Tuning a minibinder against a DUF1273 protein

The target is a DUF1273 domain-containing protein from Actinomycetes.

Target sequence: MTADLSPVRVGITGHIYLTPATERLVDDALRAELRRISDRPVRGVTCLAGGADQIFARAVLALGGAYEVILPAGDYRARAIRPADRAAFEDLLGRAVEVVHTGHPNAGTDAYVAANRLLLDRVQRLLAVWDGQPGCHAAATDRTVRMALRRGIPTTVLWPEGAQRAEVPPGG

Starting binder sequence: GRELTPEERDRLWDLVFDYAVAIAFNKSEEEKERLYREFERRLEEANPLEEDFDKFKRALDNFLANQ

Modelled complex:
């Protein structure tokens, strides 16, 4: 019978603000987990937010995989991607094998919920770079993990020993 | 078994999530045991349909297998 040679589809969710030391720990943990999941390169699914998402995208490429990008909103780049992350965002977006839009024009709760749902519809597994703490608002990371759990999507929580979130800069 | 009310469903899923987090972050055995006992108690009270019970079990089993 036909063997299924399709890559394992792996989604990412996680914190944006990580200390530089934590970014290295997360990179190591993500690469180790991707290798454990499959001896073949994976198909990643990401929104390319700063922090965990972009580290994941680079790790997928480094291991010979490919990824799709979900854009939550038409104004996502301007509203959600920190200026310092935009060059990396554009570079990584240009390397995506597929770009999927939620159809929302503006960033906001509805757009991010739609993106999370679409991401989970497209993956067989979820990696969550998450410190286990609820956010001040409907934090995307804890919300996505809750949804994955209810859907029965295998989820690995990655928070290496010594990991710390970076402080969120004061508003503009 | 019977249909869960929205409140019962949300509470049971909250307990599954809290237990999963306690495992993932290596919380104390006392906290893990407390959460599991509360989950079992509420599950007995709600007496869910087999399909809902299976969903809770599968979700927890999948999570534990990946930690």
């Amino acid at each position: 019978m036909t063997a299924d040679l399709s890559p394992v589809r792996v989604g990412i969710t996680g914190h944006i603000y990580l200390t530089p030391a934590t970014e290295r720990l997360v990179d190591d943990a993500l690469r180790a987990e991707l290798r454990r999941i499959s001896d073949r390169p994976v198909r990643g699914v990401t929104c390319l937010a700063g922090g965990a998402d972009q580290i994941f995208a680079r790790a997928v490429l480094a291991l010979g995989g490919a990824y799709e990008v979900i854009l939550p909103a038409g104004d996502y780049r301007a509203r959600a991607i920190r200026p310092a992350d935009r060059a990396a965002f554009e570079d990584l977006l240009g390397r995506a094998v597929e770009v999927v839009h939620t159809g929302h024009p503006n960033a906001g709760t509805d757009a991010y919920v739609a993106a999370n749902r679409l991401l989970l519809d497209r993956v067989q597994r979820l990696l969550a770079v998450w410190d286990g703490q609820p956010g001040c608002h409907a934090a995307a990371t804890d919300r996505t993990v809750r949804m994955a759990l209810r859907r029965g999507i295998p989820t690995t929580v990655l928070w290496p020993e010594g990991a710390q979130r970076a402080e969120v800069p004061p508003g503009g | 078994g019977r249909e869960l009310t929205p409140e019962e469903r949300d509470r049971l899923w909250d307990l599954v999530f809290d237990y999963a987090v306690a495992i993932a972050f290596n919380k104390s055995e006392e906290e893990k045991e407390r959460l599991y006992r509360e989950f079992e108690r509420r599950l007995e009270e709600a007496n869910p349909l087999e399909e809902d019970f299976d969903k809770f079990k599968r979700a927890l089993d999948n999570f534990l297998a990946n930690q």

All structures and binding effects described here are computed predictions rather than measurements.

Are the binder mutations W13D and D14K likely to improve, impair or maintain binding? They are predicted to impair it severely. In the binder's first helix, W13 rests against target L149 and R150, while D14 forms a salt bridge with target R146. The small D13 reaches only R150, and K14 gives up the bridge. Lost aromatic surface and a positive charge beside an arginine could both contribute.

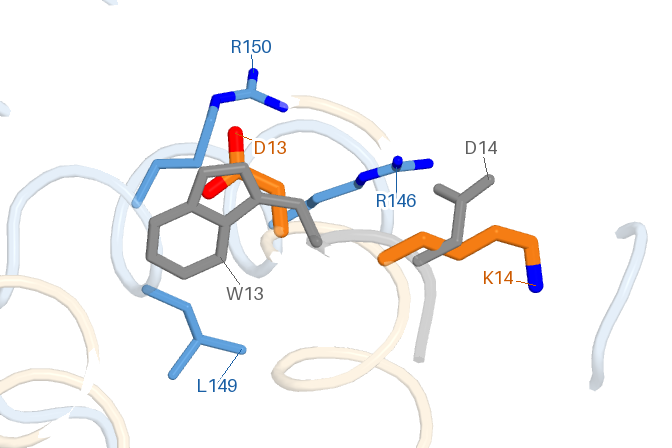
W13D and D14K are shown with target R146, L149 and R150, with old side chains gray, new ones orange and target residues blue. Each close-up shows one of several predicted models, with close polar atoms joined by dashes; the text counts only contacts that most of the models share.

Could R42E give the binder a tighter hold? No, the predicted hold stays similar. Neither side chain at this second-helix position makes a lasting target contact, which probably explains why reversing the charge matters little.

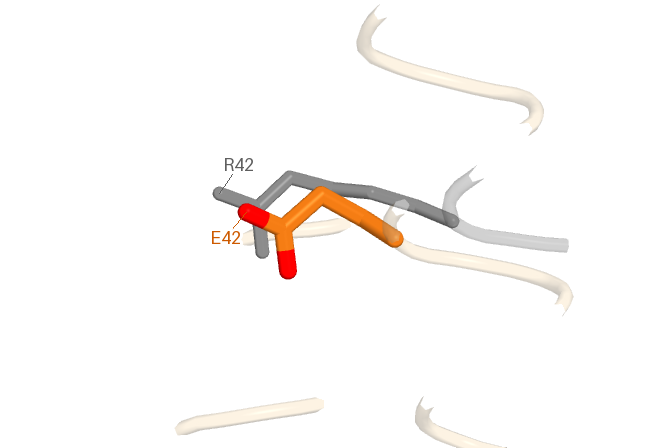
R42E is shown with no target residue close enough to draw.

What verdict would you give F17E? Unfavourable, as predicted binding goes down. Binder F17, in the first helix, nestles among target W130, V145, R146 and L149. Glutamate forms salt bridges with target R146 and R150 but loses W130 and V145, suggesting that charge pairing cannot replace the ring's hydrophobic packing.

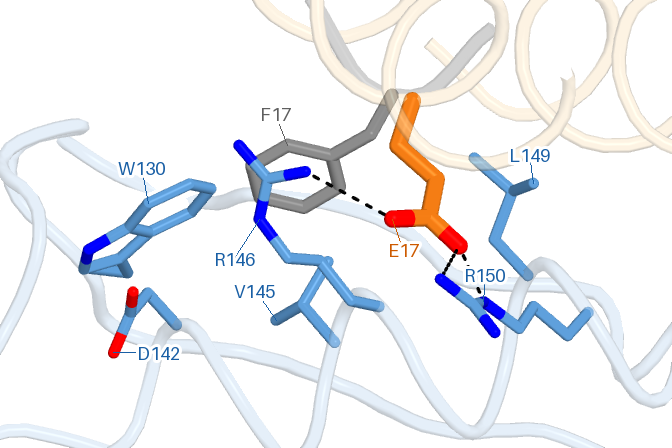
F17E is shown with target W130, V145, R146, L149 and R150.

Is the candidate carrying F17D and A59F an improvement? No, it is a predicted regression. Binder D17 bridges to target R150 but loses W130, V145 and L149. In the binder's third helix, F59 extends alanine's contact with target L149 to R150 and G152. That added surface apparently cannot offset the missing ring, though neither mutation is tested alone.

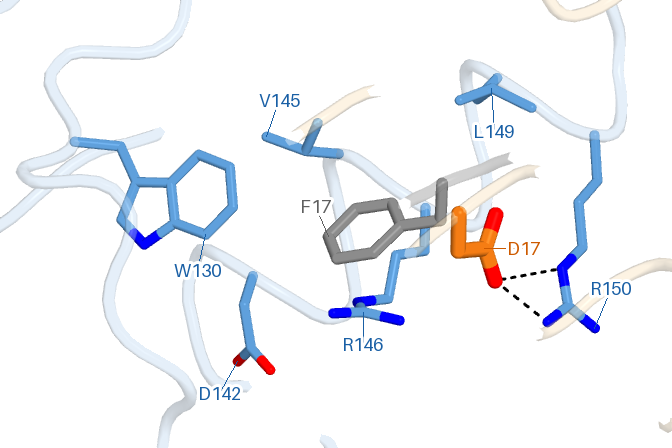
F17D is shown with target W130, V145, R146, L149 and R150.

How does V16M change binding? It leaves predicted binding about as it is. Valine and methionine both lean on target L149, so the longer hydrophobic side chain seems to do much the same job.

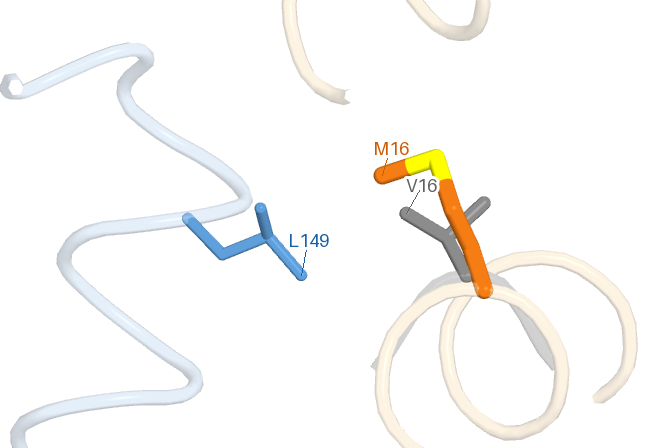
V16M is shown with target L149.

Would you expect W13Y with Q67T to improve, impair or maintain binding? The pair is predicted to maintain it. Binder Y13 loses target L149 but still lies against R150, as aromatic rings often do with arginine. At the binder's tip, T67 keeps glutamine's hydrogen bond to the backbone of target T155 and touches V157. Both replacements seem to preserve the main roles.

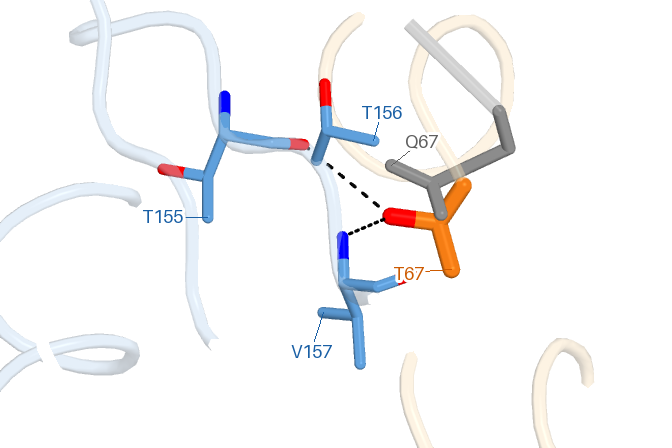
Q67T is shown with target T155, T156 and V157.

Could W13K with N62H tighten the hold? No, the predicted hold is far looser. The mutations replace the binder's ring against target L149 and R150 and the asparagine that hydrogen bonds to the backbone of target G152. This candidate cannot be placed reliably on the target, so repulsion between its lysine and R150 is only a possible explanation.

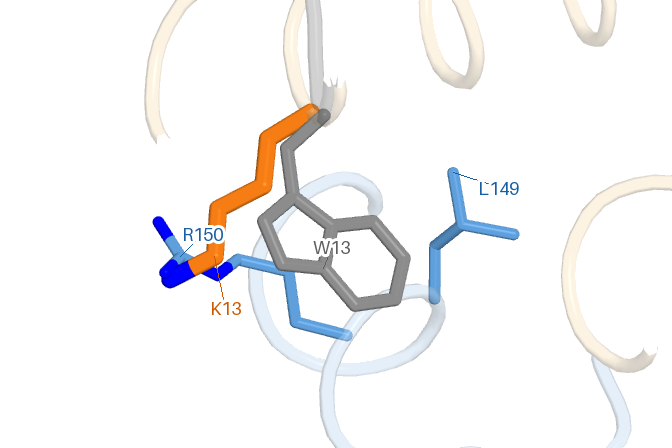
W13K is laid onto the earlier design's pose beside target L149 and R150.

What is your verdict on I23V? Favourable, as predicted binding goes up, and this candidate replaces the start as the best design so far. Neither side chain at this first-helix position steadily touches the target. Binder F63 gains a contact with target T155, but it also does so in candidates that bring no gain, so the contacts do not explain the result.

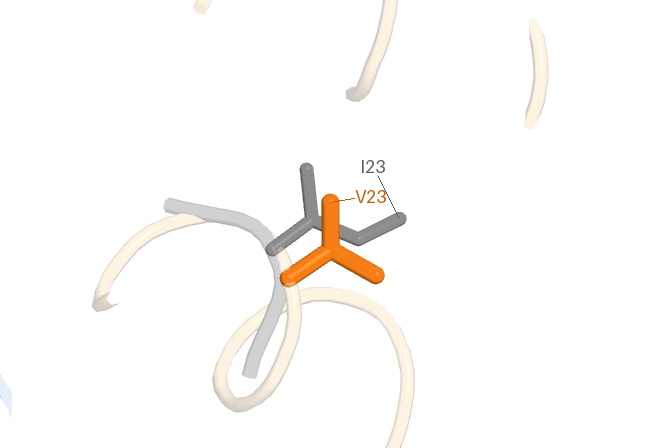
I23V is shown with no target residue close enough to draw.

Does adding F17T and L60W represent an improvement? No, it is a large predicted regression. Threonine removes the binder's ring from the patch around target W130 and V145, while tryptophan adds bulk where binder L60 only grazes target L149. Either could be harmful, but the modelled complex is too uncertain to reveal the new contacts.

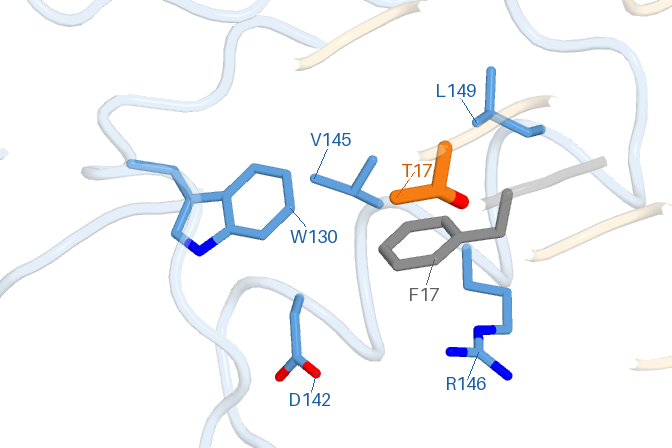
F17T is shown with target W130, V145, R146 and L149.

What do R11F and F25A do to binding? They are predicted to erode it. Binder F25 spreads over target W130, D131, G132 and V157, whereas alanine merely brushes D131. Binder position 11 makes no lasting contact with either side chain, so losing the F25 ring is the likelier cause, though the pairing leaves that unproven.

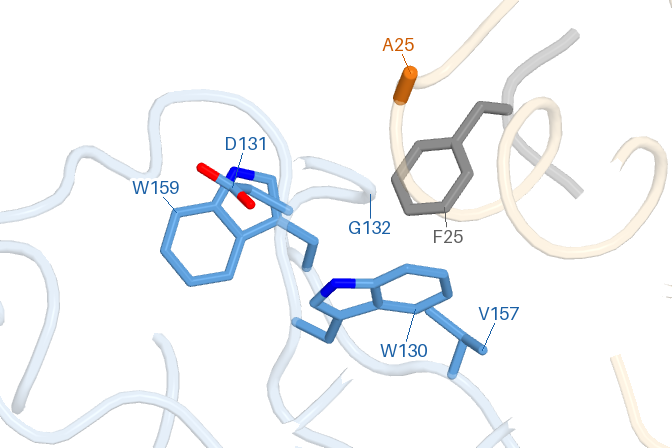
F25A is shown with target W130, D131, G132, V157 and W159.

Will N62T with N66M improve, impair or maintain binding? The pair is predicted to improve it and joins I23V in the best design so far. These third-helix asparagines give up hydrogen bonds to the backbone of target G152 and to target R125, respectively. Instead, both new side chains sit against target P154, and methionine also reaches T155. Nonpolar contact with the proline may help, but neither mutation can be credited alone.

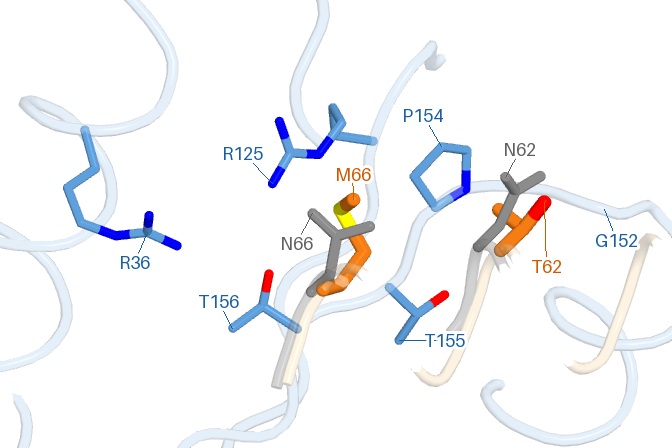
N62T and N66M are shown with target R125, G152, P154 and T155.

Could A59W with M66L strengthen the binder's grip? No, the predicted grip is much weaker. Binder W59 touches target L149 just as alanine does, and binder L66 keeps target P154 but loses T155. Binder V16 and F63 both lose contact with L149, hinting that the bulky tryptophan crowds out its neighbours, although M66L may share the blame.

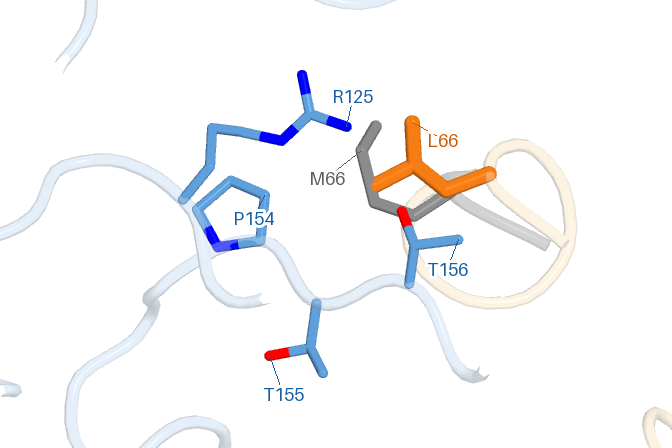
M66L is shown with target R125, P154, T155 and T156.

How would you judge F53I with M66N? Favourably, as predicted binding rises, and both are carried into the best design so far. The restored binder N66 keeps target P154 and trades methionine's contact with T155 for a hydrogen bond to target R125 and a backbone hydrogen bond to T156. Binder position 53, in the third helix, has no persistent target contact before or after. The polar bonds may explain the gain, but F53I could act through the binder's fold.

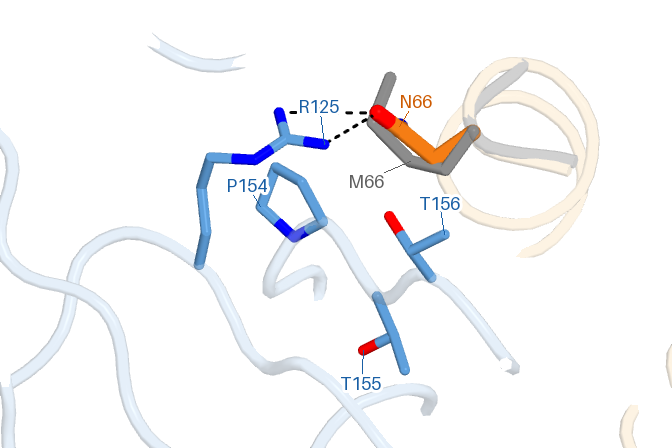
M66N is shown with target R125, P154, T155 and T156.

Is the F17Q candidate an improvement? No, it is a large predicted regression. Glutamine hydrogen bonds to the backbone of target D142 and still meets R146 and L149, but it loses W130 and V145. Binder F25 also parts from target W130. Since even an uncharged polar replacement fares poorly, the hydrophobic ring seems to be what matters.

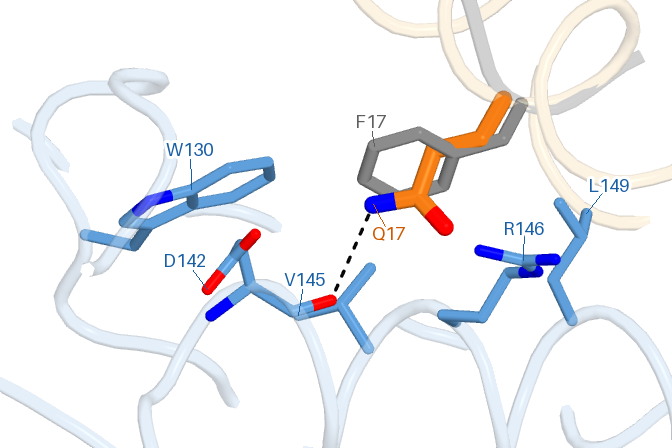
F17Q is shown with target W130, D142, V145, R146 and L149.

How do R9E and K55L affect binding? They leave predicted binding much as it is. Binder R9 and K55 each only skim target R150. E9 forms a salt bridge with it, while L55 makes no regular target contact. The bridge brings no evident net gain, perhaps because water competes for the charges.

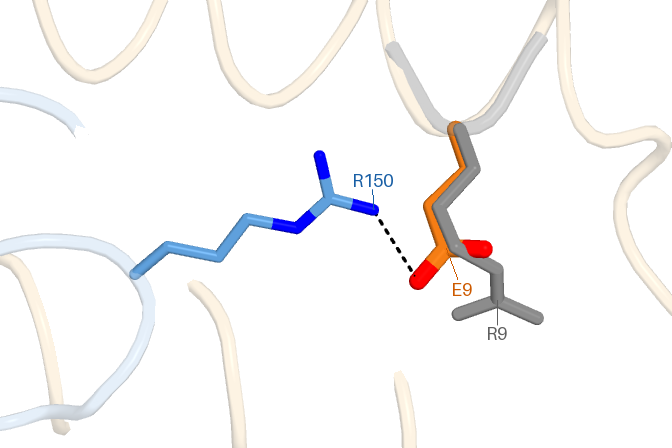
R9E is shown with target R150.

Is V16L likely to improve, impair or maintain binding? It is predicted to maintain it. Leucine makes lighter contact with target L149 than valine does, while binder W13 picks up contact with that same residue, which may compensate.

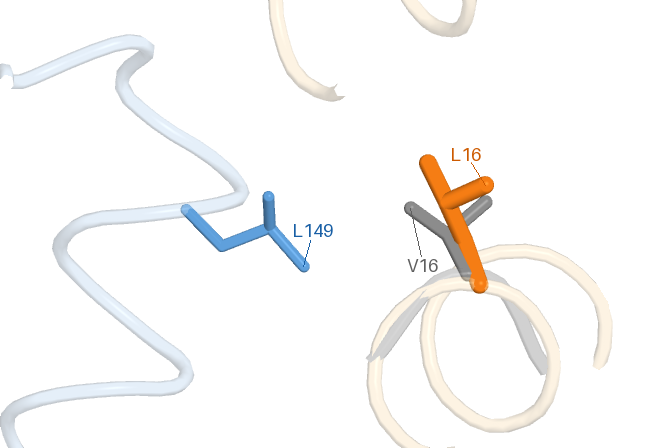
V16L is shown with target L149.

The best design overall carries I23V, F53I and N62T. It is predicted to bind far better than the start, and its interface is modelled with confidence.

Final binder sequence: GRELTPEERDRLWDLVFDYAVAVAFNKSEEEKERLYREFERRLEEANPLEEDIDKFKRALDTFLANQ

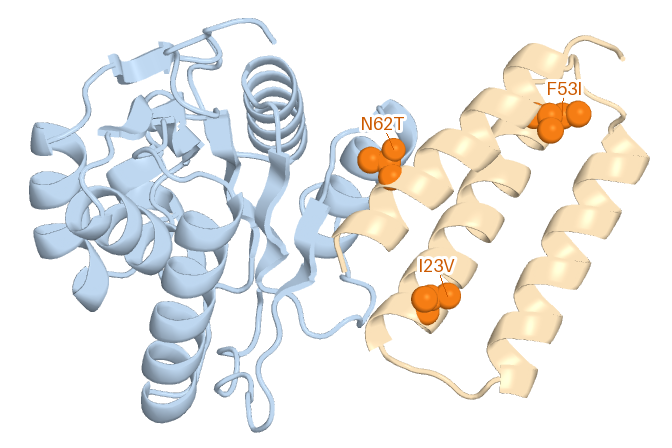
The whole final complex is shown with the target pale blue, the binder pale orange and the side chains that differ from the start as orange spheres.

Against this target, the predictions favor aromatic side chains along the binder's first helix. The clearest case is F17, against target W130, V145, R146 and L149. Paired mutations also support binder F25 over the target's W130 to G132 loop, and tryptophan or tyrosine at binder position 13 against target R150. Acidic binder residues D10 and D14 pair with target R150 and R146, while binder position 16 accepts valine, methionine or leucine.

In the third helix, the favored binder has a small A59 beside target L149, T62 against target P154, and F63 across target L149, T155 and V157. Its polar N66 and Q67 hydrogen bond to target R125 and the T155 to V157 strand. Binder V23 and I53 are worth keeping despite lacking steady contacts, though only V23 is tested alone. The predictions argue against polar or charged residues at binder position 17 and, less certainly, against charge at 13, alanine at 25 and bulky rings at 59.